Engineer: The target is a plasmid stabilization system protein from Phaeobacter.

Target sequence: MAYIRKETQKCLRVDYRITPVAVEDAIHAYLDEDELARLIATLVRDPTVGRKTDEDYHHVAGDLTLRYRIHQASPDLMMVYVLRIHRRQPAPRFGGRMAQGARVVRDLALDVVKSRIAALLKEGN

Starting nanobody, numbered sequentially along the chain: EVQLVESGGGLVKPGGSLRLSCAASGRTSSTFYMAWFRQAPGKEREFVSAIYWSGNTEYADSVKGRFTISRDNAKNSLYLQMNSLRAEDTAVYYCAAAVMFSGSFLEEFFDYWGQGTLVTVSS

Backbone model:
Amino acid sequence: MAYIRKETQKCLRVDYRITPVAVEDAIHAYLDEDELARLIATLVRDPTVGRKTDEDYHHVAGDLTLRYRIHQASPDLMMVYVLRIHRRQPAPRFGGRMAQGARVVRDLALDVVKSRIAALLKEGN
Amino acid sequence: EVQLVESGGGLVKPGGSLRLSCAASGRTSSTFYMAWFRQAPGKEREFVSAIYWSGNTEYADSVKGRFTISRDNAKNSLYLQMNSLRAEDTAVYYCAAAVMFSGSFLEEFFDYWGQGTLVTVSS
């Protein structure tokens, strides 16, 4: 669990959830645990960092776009729901050289992702 | 949908051991974690332990070193081995499952729940 540290909102907590589809998106976009953790930590630090379209937000980080939604779950808890993750640069092509070299489709160690997010949020006071 | 049924609760003396089981059925492969929660009389339900689909585990500080969570995917079963039991472990223990990956193990983030099984630690 993480907290937003704004001068006027010191008691507001921010937590996150990632849908199964978004986890699959991350795997198929060849994200590793560190990359995914940094993306989520950015959203938790500032849930409004993305551009709002209808009910969803879109955060662009390099060649990645995260679609997410914000929900005020209680007066002191805001939730970030990560819905989709897309990498616009070429994914590894069938029959060709992988554009990312050493990156392959593999499961993510989600406990590592969670621990890394917690560490990143401590660094960002 | 996922159905969860706990068993194995009972009366045990302090320092004793007990093993809880949770039989899961339905689309269990769609869950990110399975977990044990417990609720003592007059208290809010609290997180005890969780296991990720990968097999990695987490424990509440109050049970670390005494309780062990495990999962048998072939039997679709979740277990909680409870050793060195104390009076403060007396509670109804619940099996739970979540379909989303979450930053914390709040009970609100778990989508499926069993009916609970009572553990009483008393001389």

Analyst: All structures and binding outcomes here are computed, and none has been tested experimentally.

Engineer: Binder F32 in CDR1 rests against target P20, V23 and L110, and binder Y52 in CDR2 against target D111. Is binding lost with F32→Y and Y52→F?

Analyst: No, it's predicted to be preserved. Both rings keep their partners, and binder M100 also reaches target I18. Adding a hydroxyl to one ring and removing it from the other seems to matter little here. The starting design stays the running best.

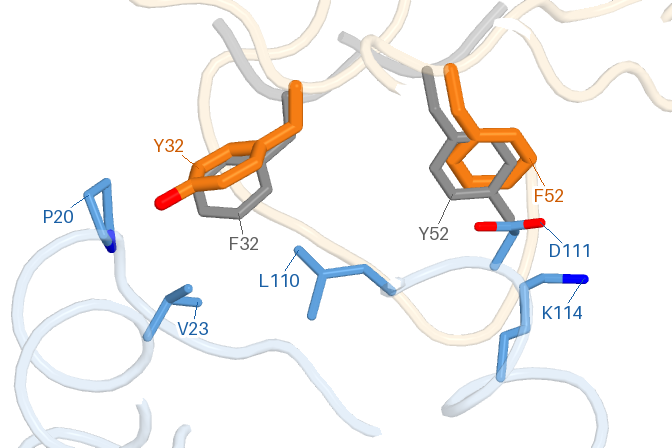
F32→Y and Y52→F near target P20, V23, L110 and D111, with old side chains gray, new ones orange and target residues blue. Throughout, dashed lines are the polar contacts of just the one model drawn; the text counts only contacts that most of the models share.

Engineer: Binder F101 in CDR3 sits among target Y16, I18, L110, V113 and K114, pairing backbones with I18. Binder S104 hydrogen-bonds to target D15. Would you expect F101→L and S104→N to loosen the hold?

Analyst: Yes, the predicted hold loosens greatly. The mutant has no reliable docked position. Leucine may underfill the ring's hydrophobic site, or asparagine may fit poorly beside D15.

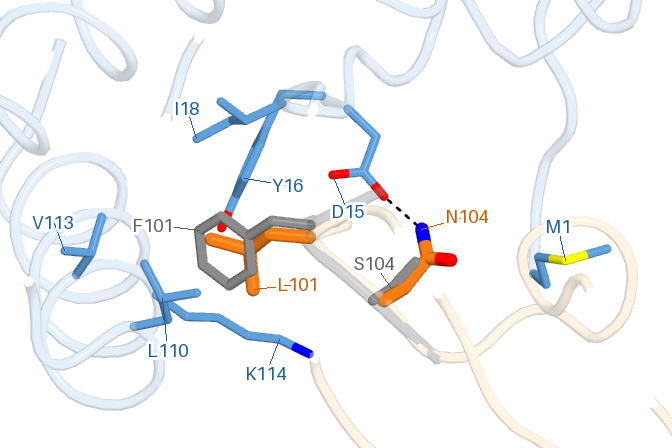
F101→L and S104→N with target D15, Y16, I18, L110 and K114.

Engineer: Binder G103 makes a backbone hydrogen bond with target Y16. Binder F109 lies against target R17 and M79, with a backbone hydrogen bond to R17. Do G103→H and F109→W improve affinity?

Analyst: No, predicted affinity drops sharply. The binder's placement becomes uncertain. Both replacements add bulk, which could obstruct the close approach to the target strand.

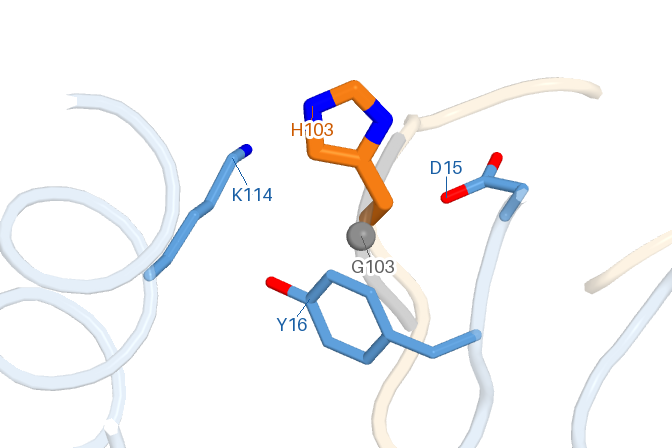
G103→H beside target D15, Y16 and K114.

Engineer: Binder N56 in CDR2 touches and hydrogen-bonds to target D111, while binder E108 in CDR3 has no lasting contact. What happens to binding with N56→S and E108→I?

Analyst: It's predicted to improve, and this mutant becomes the running best. S56 keeps both interactions with D111, I108 grazes target L77, and binder F109 now also meets target D15. Serine may make the bond more economically, and losing glutamate may ease repulsion from D15, but I can't separate their effects.

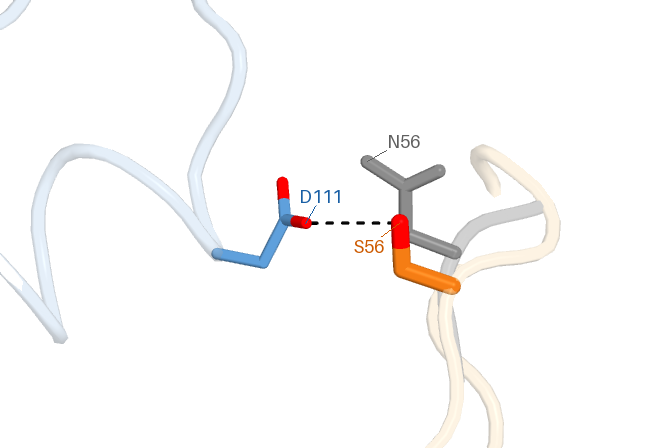
N56→S next to target D111.

Engineer: Binder M100 lies across target R17, T19 and Y81, and binder S102 hydrogen-bonds to R17. Claim: the mutant with M100→L and S102→K and the running best bind about equally. True or false?

Analyst: False; the mutant is predicted to bind far worse. No dependable complex emerges. Lysine would put a positive charge near R17, and branched leucine may fit less easily than flexible methionine.

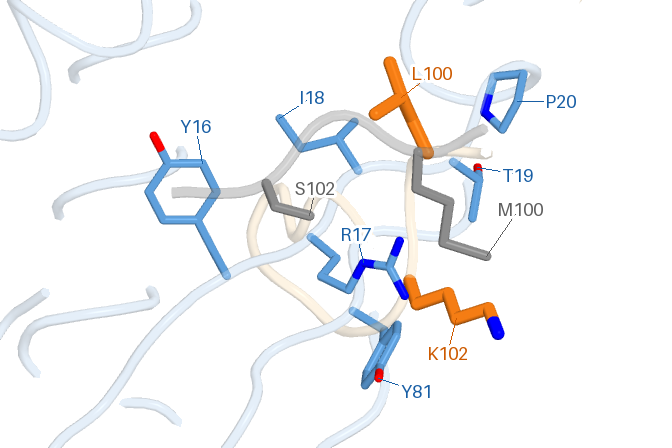
M100→L and S102→K overlaid on the earlier pose, near target R17, T19 and Y81.

Engineer: Binder W53 in CDR2 has no persistent contact, and binder F109 touches target D15, R17 and M79. Label the mutant with W53→S and F109→N as gain, loss or neutral.

Analyst: A large predicted gain, so both replacements join the running best. N109 gives up M79 but hydrogen-bonds to D15, keeping its packing and backbone bond with R17. S53 stays clear of the target. Binder M100 picks up target I18, while binder S102 loses its bond to R17. A small amide plausibly suits this charged patch better than a ring, though removing tryptophan may also contribute.

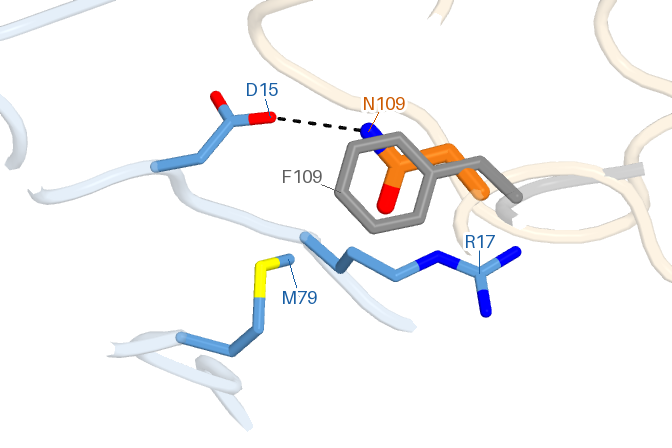
F109→N with target D15, R17 and M79.

Engineer: Binder S56 hydrogen-bonds to target D111, and binder G103 to the backbone of target Y16. Is binding lost with S56→K and G103→S?

Analyst: Yes, predicted binding declines steeply. K56 forms a salt bridge with D111, but S103 touches Y16 without the backbone bond. It bonds to target D15 instead, and binder N109 loses its own bond there. Even a small side chain at 103 may upset the strand pairing by more than a salt bridge repays.

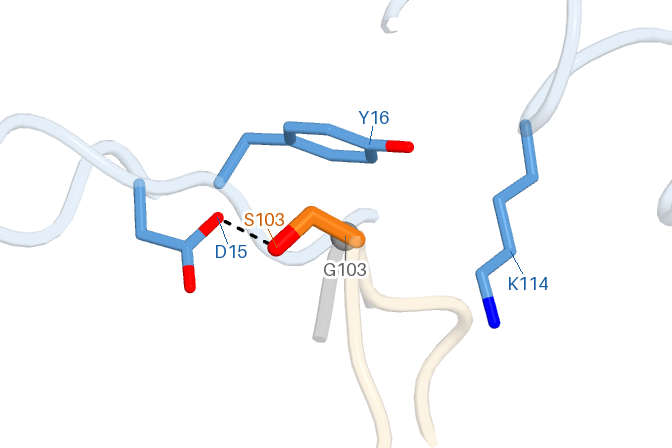
G103→S near target D15, Y16 and K114.

Engineer: Binder L106 leans on target L77, and binder N109 bonds to target D15 and R17. Would you expect L106→P and N109→W to loosen the hold?

Analyst: Yes, the modelled hold is far looser. The new contacts can't be read reliably. Proline could distort the CDR3 loop, and tryptophan is probably too bulky to stand in for asparagine.

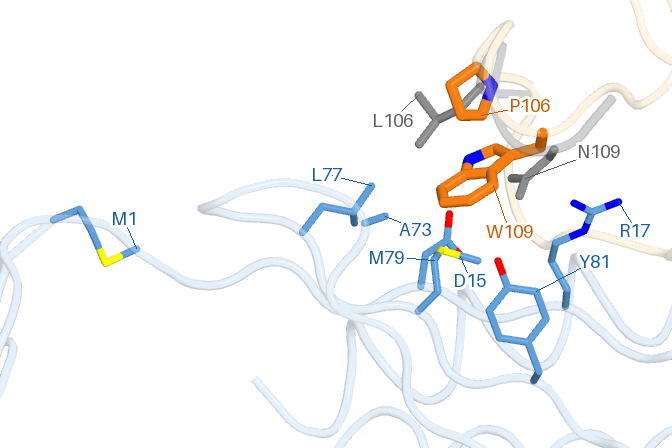
L106→P and N109→W among target D15, R17, L77 and M79.

Engineer: Binder F105 only brushes target K114, and binder L106 contacts target L77. Do F105→R and L106→F improve affinity?

Analyst: No, computed affinity falls a long way. The binder finds no well-defined position. Arginine might be repelled by K114, or phenylalanine might crowd L77.

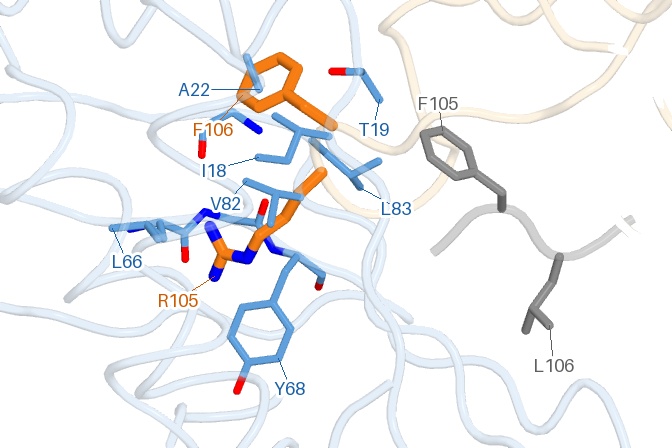
F105→R and L106→F superimposed on the earlier pose, with target I18, T19, Y68 and L83.

Engineer: Binder G103 pairs with the backbone of target Y16, and binder N109 links target D15 and R17. What happens if we go with G103→N and N109→W?

Analyst: Predicted binding gets much weaker. The complex has no trustworthy arrangement. Asparagine may intrude where glycine lets the backbones meet, and tryptophan may forfeit the bond to D15.

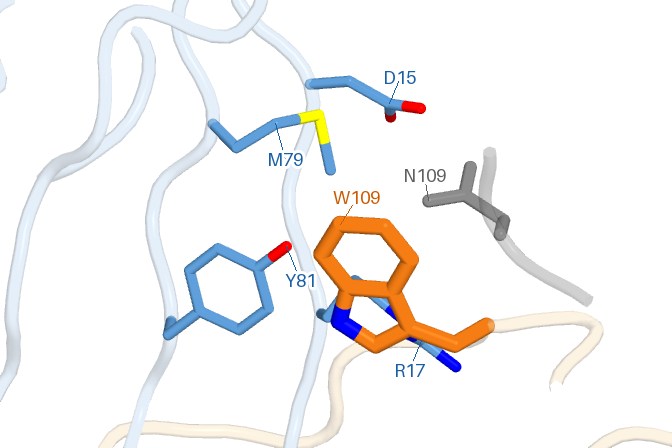
N109→W laid over the earlier pose, near target D15, R17, M79 and Y81.

Engineer: Binder Y52 touches target D111 and, in the running best, hydrogen-bonds to target K114. Binder A98 in CDR3 has no stable contact. Claim: the mutant with Y52→F and A98→E binds about as well as the running best. True or false?

Analyst: False; it's predicted to bind worse. E98 gains a salt bridge with target R17, binder S102 bonds to R17 again, and binder F105 settles against K114. F52 touches D111 and K114 but its ring cannot hydrogen-bond. Binder E58 loses its salt bridge with K114, and binder M100 leaves target I18. The polar bonds lost at K114 may outweigh the gains.

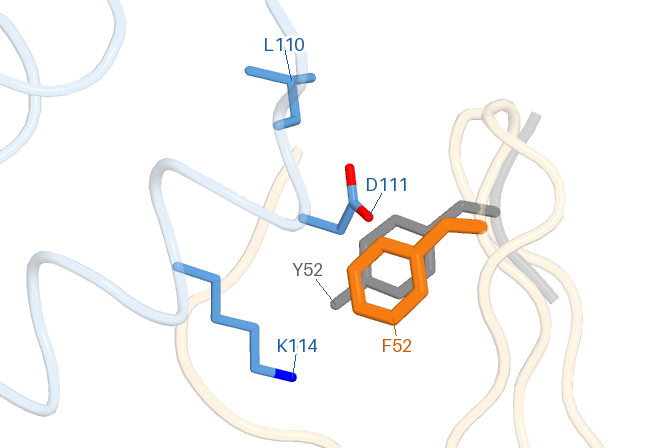
Y52→F beside target L110, D111 and K114.

Engineer: Binder F32 covers target P20, V23 and L110, and binder S56 bonds to target D111. Label the mutant with F32→V and S56→I as gain, loss or neutral.

Analyst: Neutral in the predictions, so the running best stands. V32 makes no lasting contact, and I56 touches D111 without a hydrogen bond. The contacts don't explain why this costs so little; both positions may be peripheral.

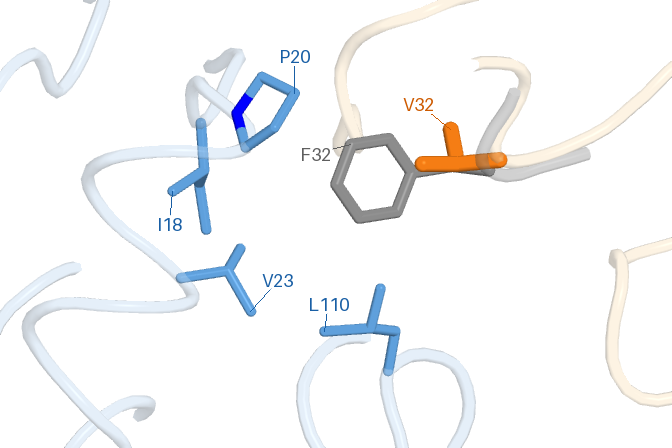
F32→V with target P20, V23 and L110.

Engineer: Binder F101 nestles among target Y16, I18, L110 and K114, while binder F32 meets target P20, V23 and L110. Is binding lost with F32→W and F101→P?

Analyst: Yes, modelled binding declines heavily. W32 retains only L110. P101 touches I18, V23 and L110 and keeps a backbone bond with I18, but loses Y16 and K114. Binder M100 trades target Y81 for P20. Proline probably cannot fill the aromatic ring's space, though tryptophan may share the blame.

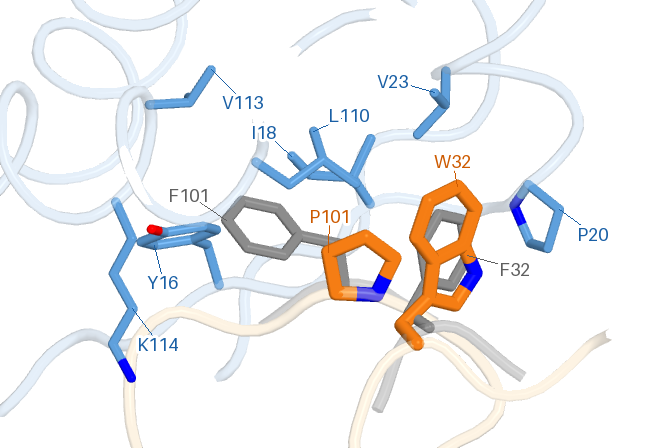
F101→P and F32→W among target Y16, I18, P20, V23, L110 and K114.

Engineer: Binder Y52 contacts target D111 and bonds to target K114, and binder S104 bonds to target D15. Would you expect Y52→N and S104→Q to loosen the hold?

Analyst: Yes, it's predicted to loosen drastically. The docking is too uncertain to assign contacts. Asparagine may be too short to reach K114, and glutamine too long for the space beside D15.

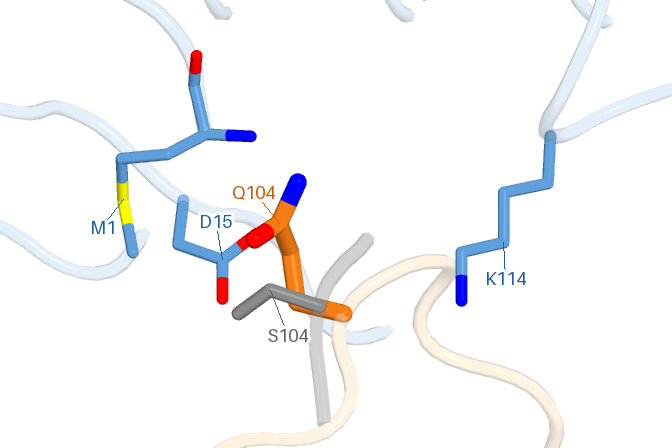
S104→Q superimposed on the earlier pose, with target M1, D15 and K114.

Engineer: Binder Y52 offers its hydroxyl to target K114, and binder N109 its amide to target D15. Could you tell me whether Y52→F and N109→Y improve affinity?

Analyst: No, expected affinity drops severely. No convincing binding position appears. Phenylalanine lacks the hydroxyl for K114, and tyrosine, despite its polar tip, is probably too large to reproduce asparagine's bond.

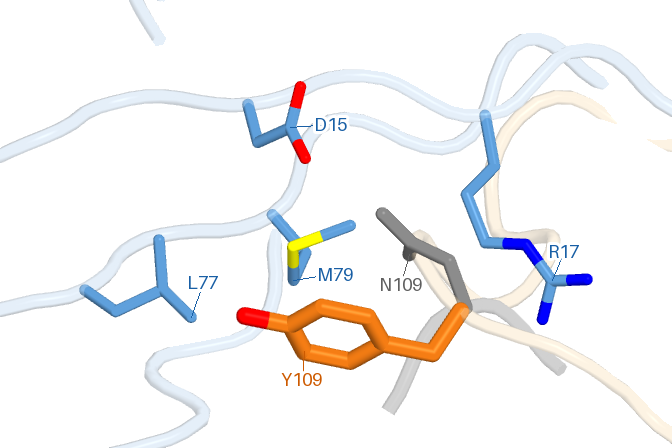
N109→Y overlaid on the earlier pose, near target D15, R17, L77 and M79.

Engineer: Binder V99 just skims target R17 and P20, and binder F101 fills the site formed by target Y16, I18, L110 and K114. What happens with V99→Y and F101→Y?

Analyst: Computed binding gets weaker. Y99 rests on P20, while Y101 keeps the old contacts and adds hydrogen bonds to the backbones of L110 and K114. Those contacts don't account for the loss. Burying a hydroxyl or accommodating the extra bulk may cost more than the bonds return.

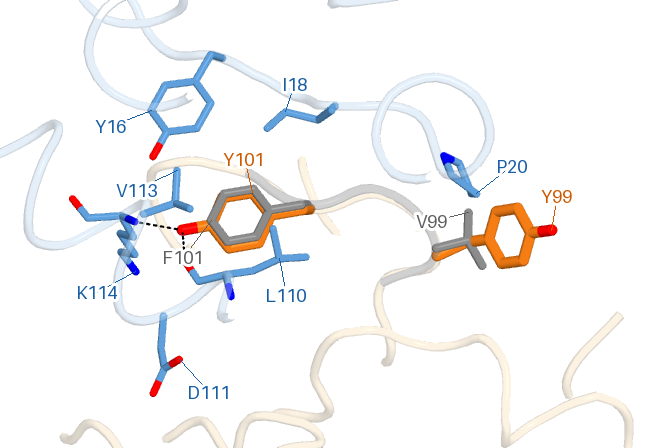
F101→Y and V99→Y with target Y16, I18, P20, L110 and K114.

Engineer: Binder Y52 bonds to target K114, and binder N109 to target D15 and R17. Claim: the mutant with Y52→F and N109→F and the running best bind about equally. True or false?

Analyst: False; the mutant is predicted to bind far worse. F52 keeps only its contact with target D111. F109 lies against D15, R17 and target M79, retaining the backbone bond to R17 but losing the bond to D15. Binder S102 bonds to R17, and binder F105 leans on K114. The added packing apparently cannot make up for the polar bonds to D15 and K114, though neither replacement is isolated.

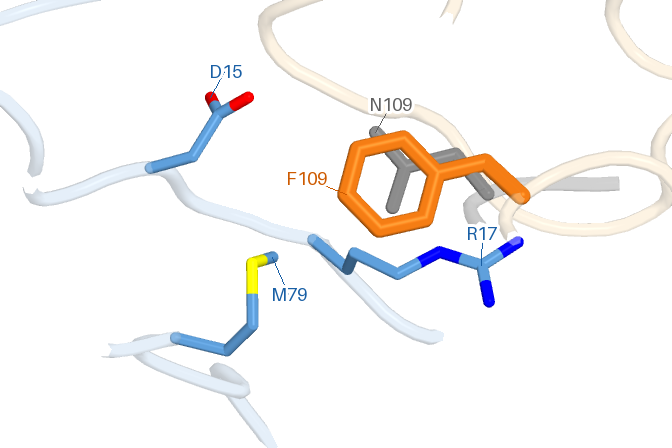
N109→F beside target D15, R17 and M79.

Engineer: Binder F32 sits on target P20, V23 and L110, and binder S102 lightly contacts target Y16, R17 and K114. Label the mutant with F32→M and S102→D as gain, loss or neutral.

Analyst: A large predicted loss. The binder's position is left unresolved. Since mutants with tyrosine or valine at 32 hold steady, aspartate is the likelier cause. Despite the positive residues nearby, a charge at 102 may disturb the closely paired backbones, which would also fit the lysine result.

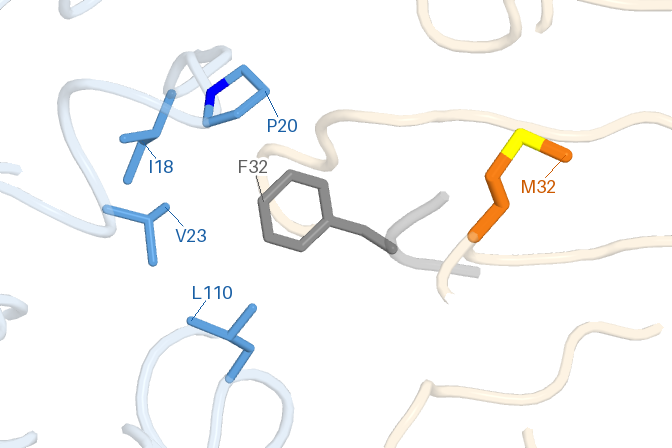
F32→M laid over the earlier pose, with target P20, V23 and L110.

Engineer: Which design is best overall?

Analyst: The one carrying W53→S, N56→S, E108→I and F109→N. It is predicted to bind far better than the start, with a confidently modelled interface.

Final sequence: EVQLVESGGGLVKPGGSLRLSCAASGRTSSTFYMAWFRQAPGKEREFVSAIYSSGSTEYADSVKGRFTISRDNAKNSLYLQMNSLRAEDTAVYYCAAAVMFSGSFLEINFDYWGQGTLVTVSS

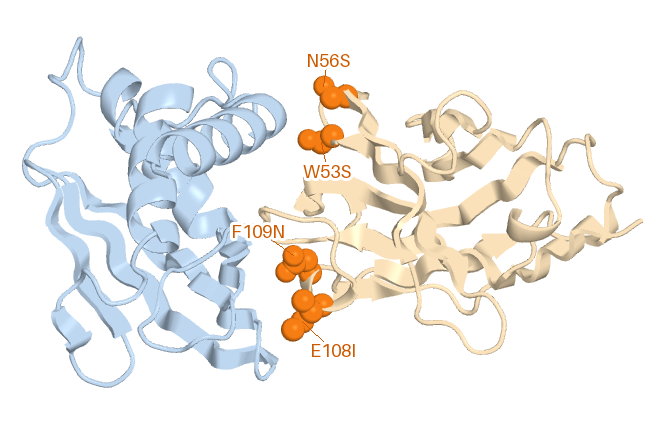
The whole final complex, with the target pale blue, the binder pale orange and side chains that differ from the start as orange spheres.

Engineer: What does this target want from a binder?

Analyst: The predictions favor a CDR3 that runs closely along the target strand, with binder F101 and G103 pairing backbones with target I18 and Y16. They prefer phenylalanine at 101 to fill the hydrophobic site, and glycine at 103 for clearance. Binder M100 adds flexible packing across target R17, I18, T19 and Y81, and binder L106 covers target L77.

Around that core, they favor polar partners for the target's charges. Compact binder S104 and N109 bond to target D15, and the binder's own D111 forms a salt bridge with target R17. Binder Y52 and E58 hold target K114 through a hydroxyl and a carboxylate. Binder positions 32 and 56 look more forgiving.

The predictions argue against any side chain at binder 103, rings at 109, charge at 102, larger amides at 104, and replacing F101. Since every mutant carries paired replacements, these preferences are inferences. An extra hydrogen bond or salt bridge does not by itself mean better predicted binding.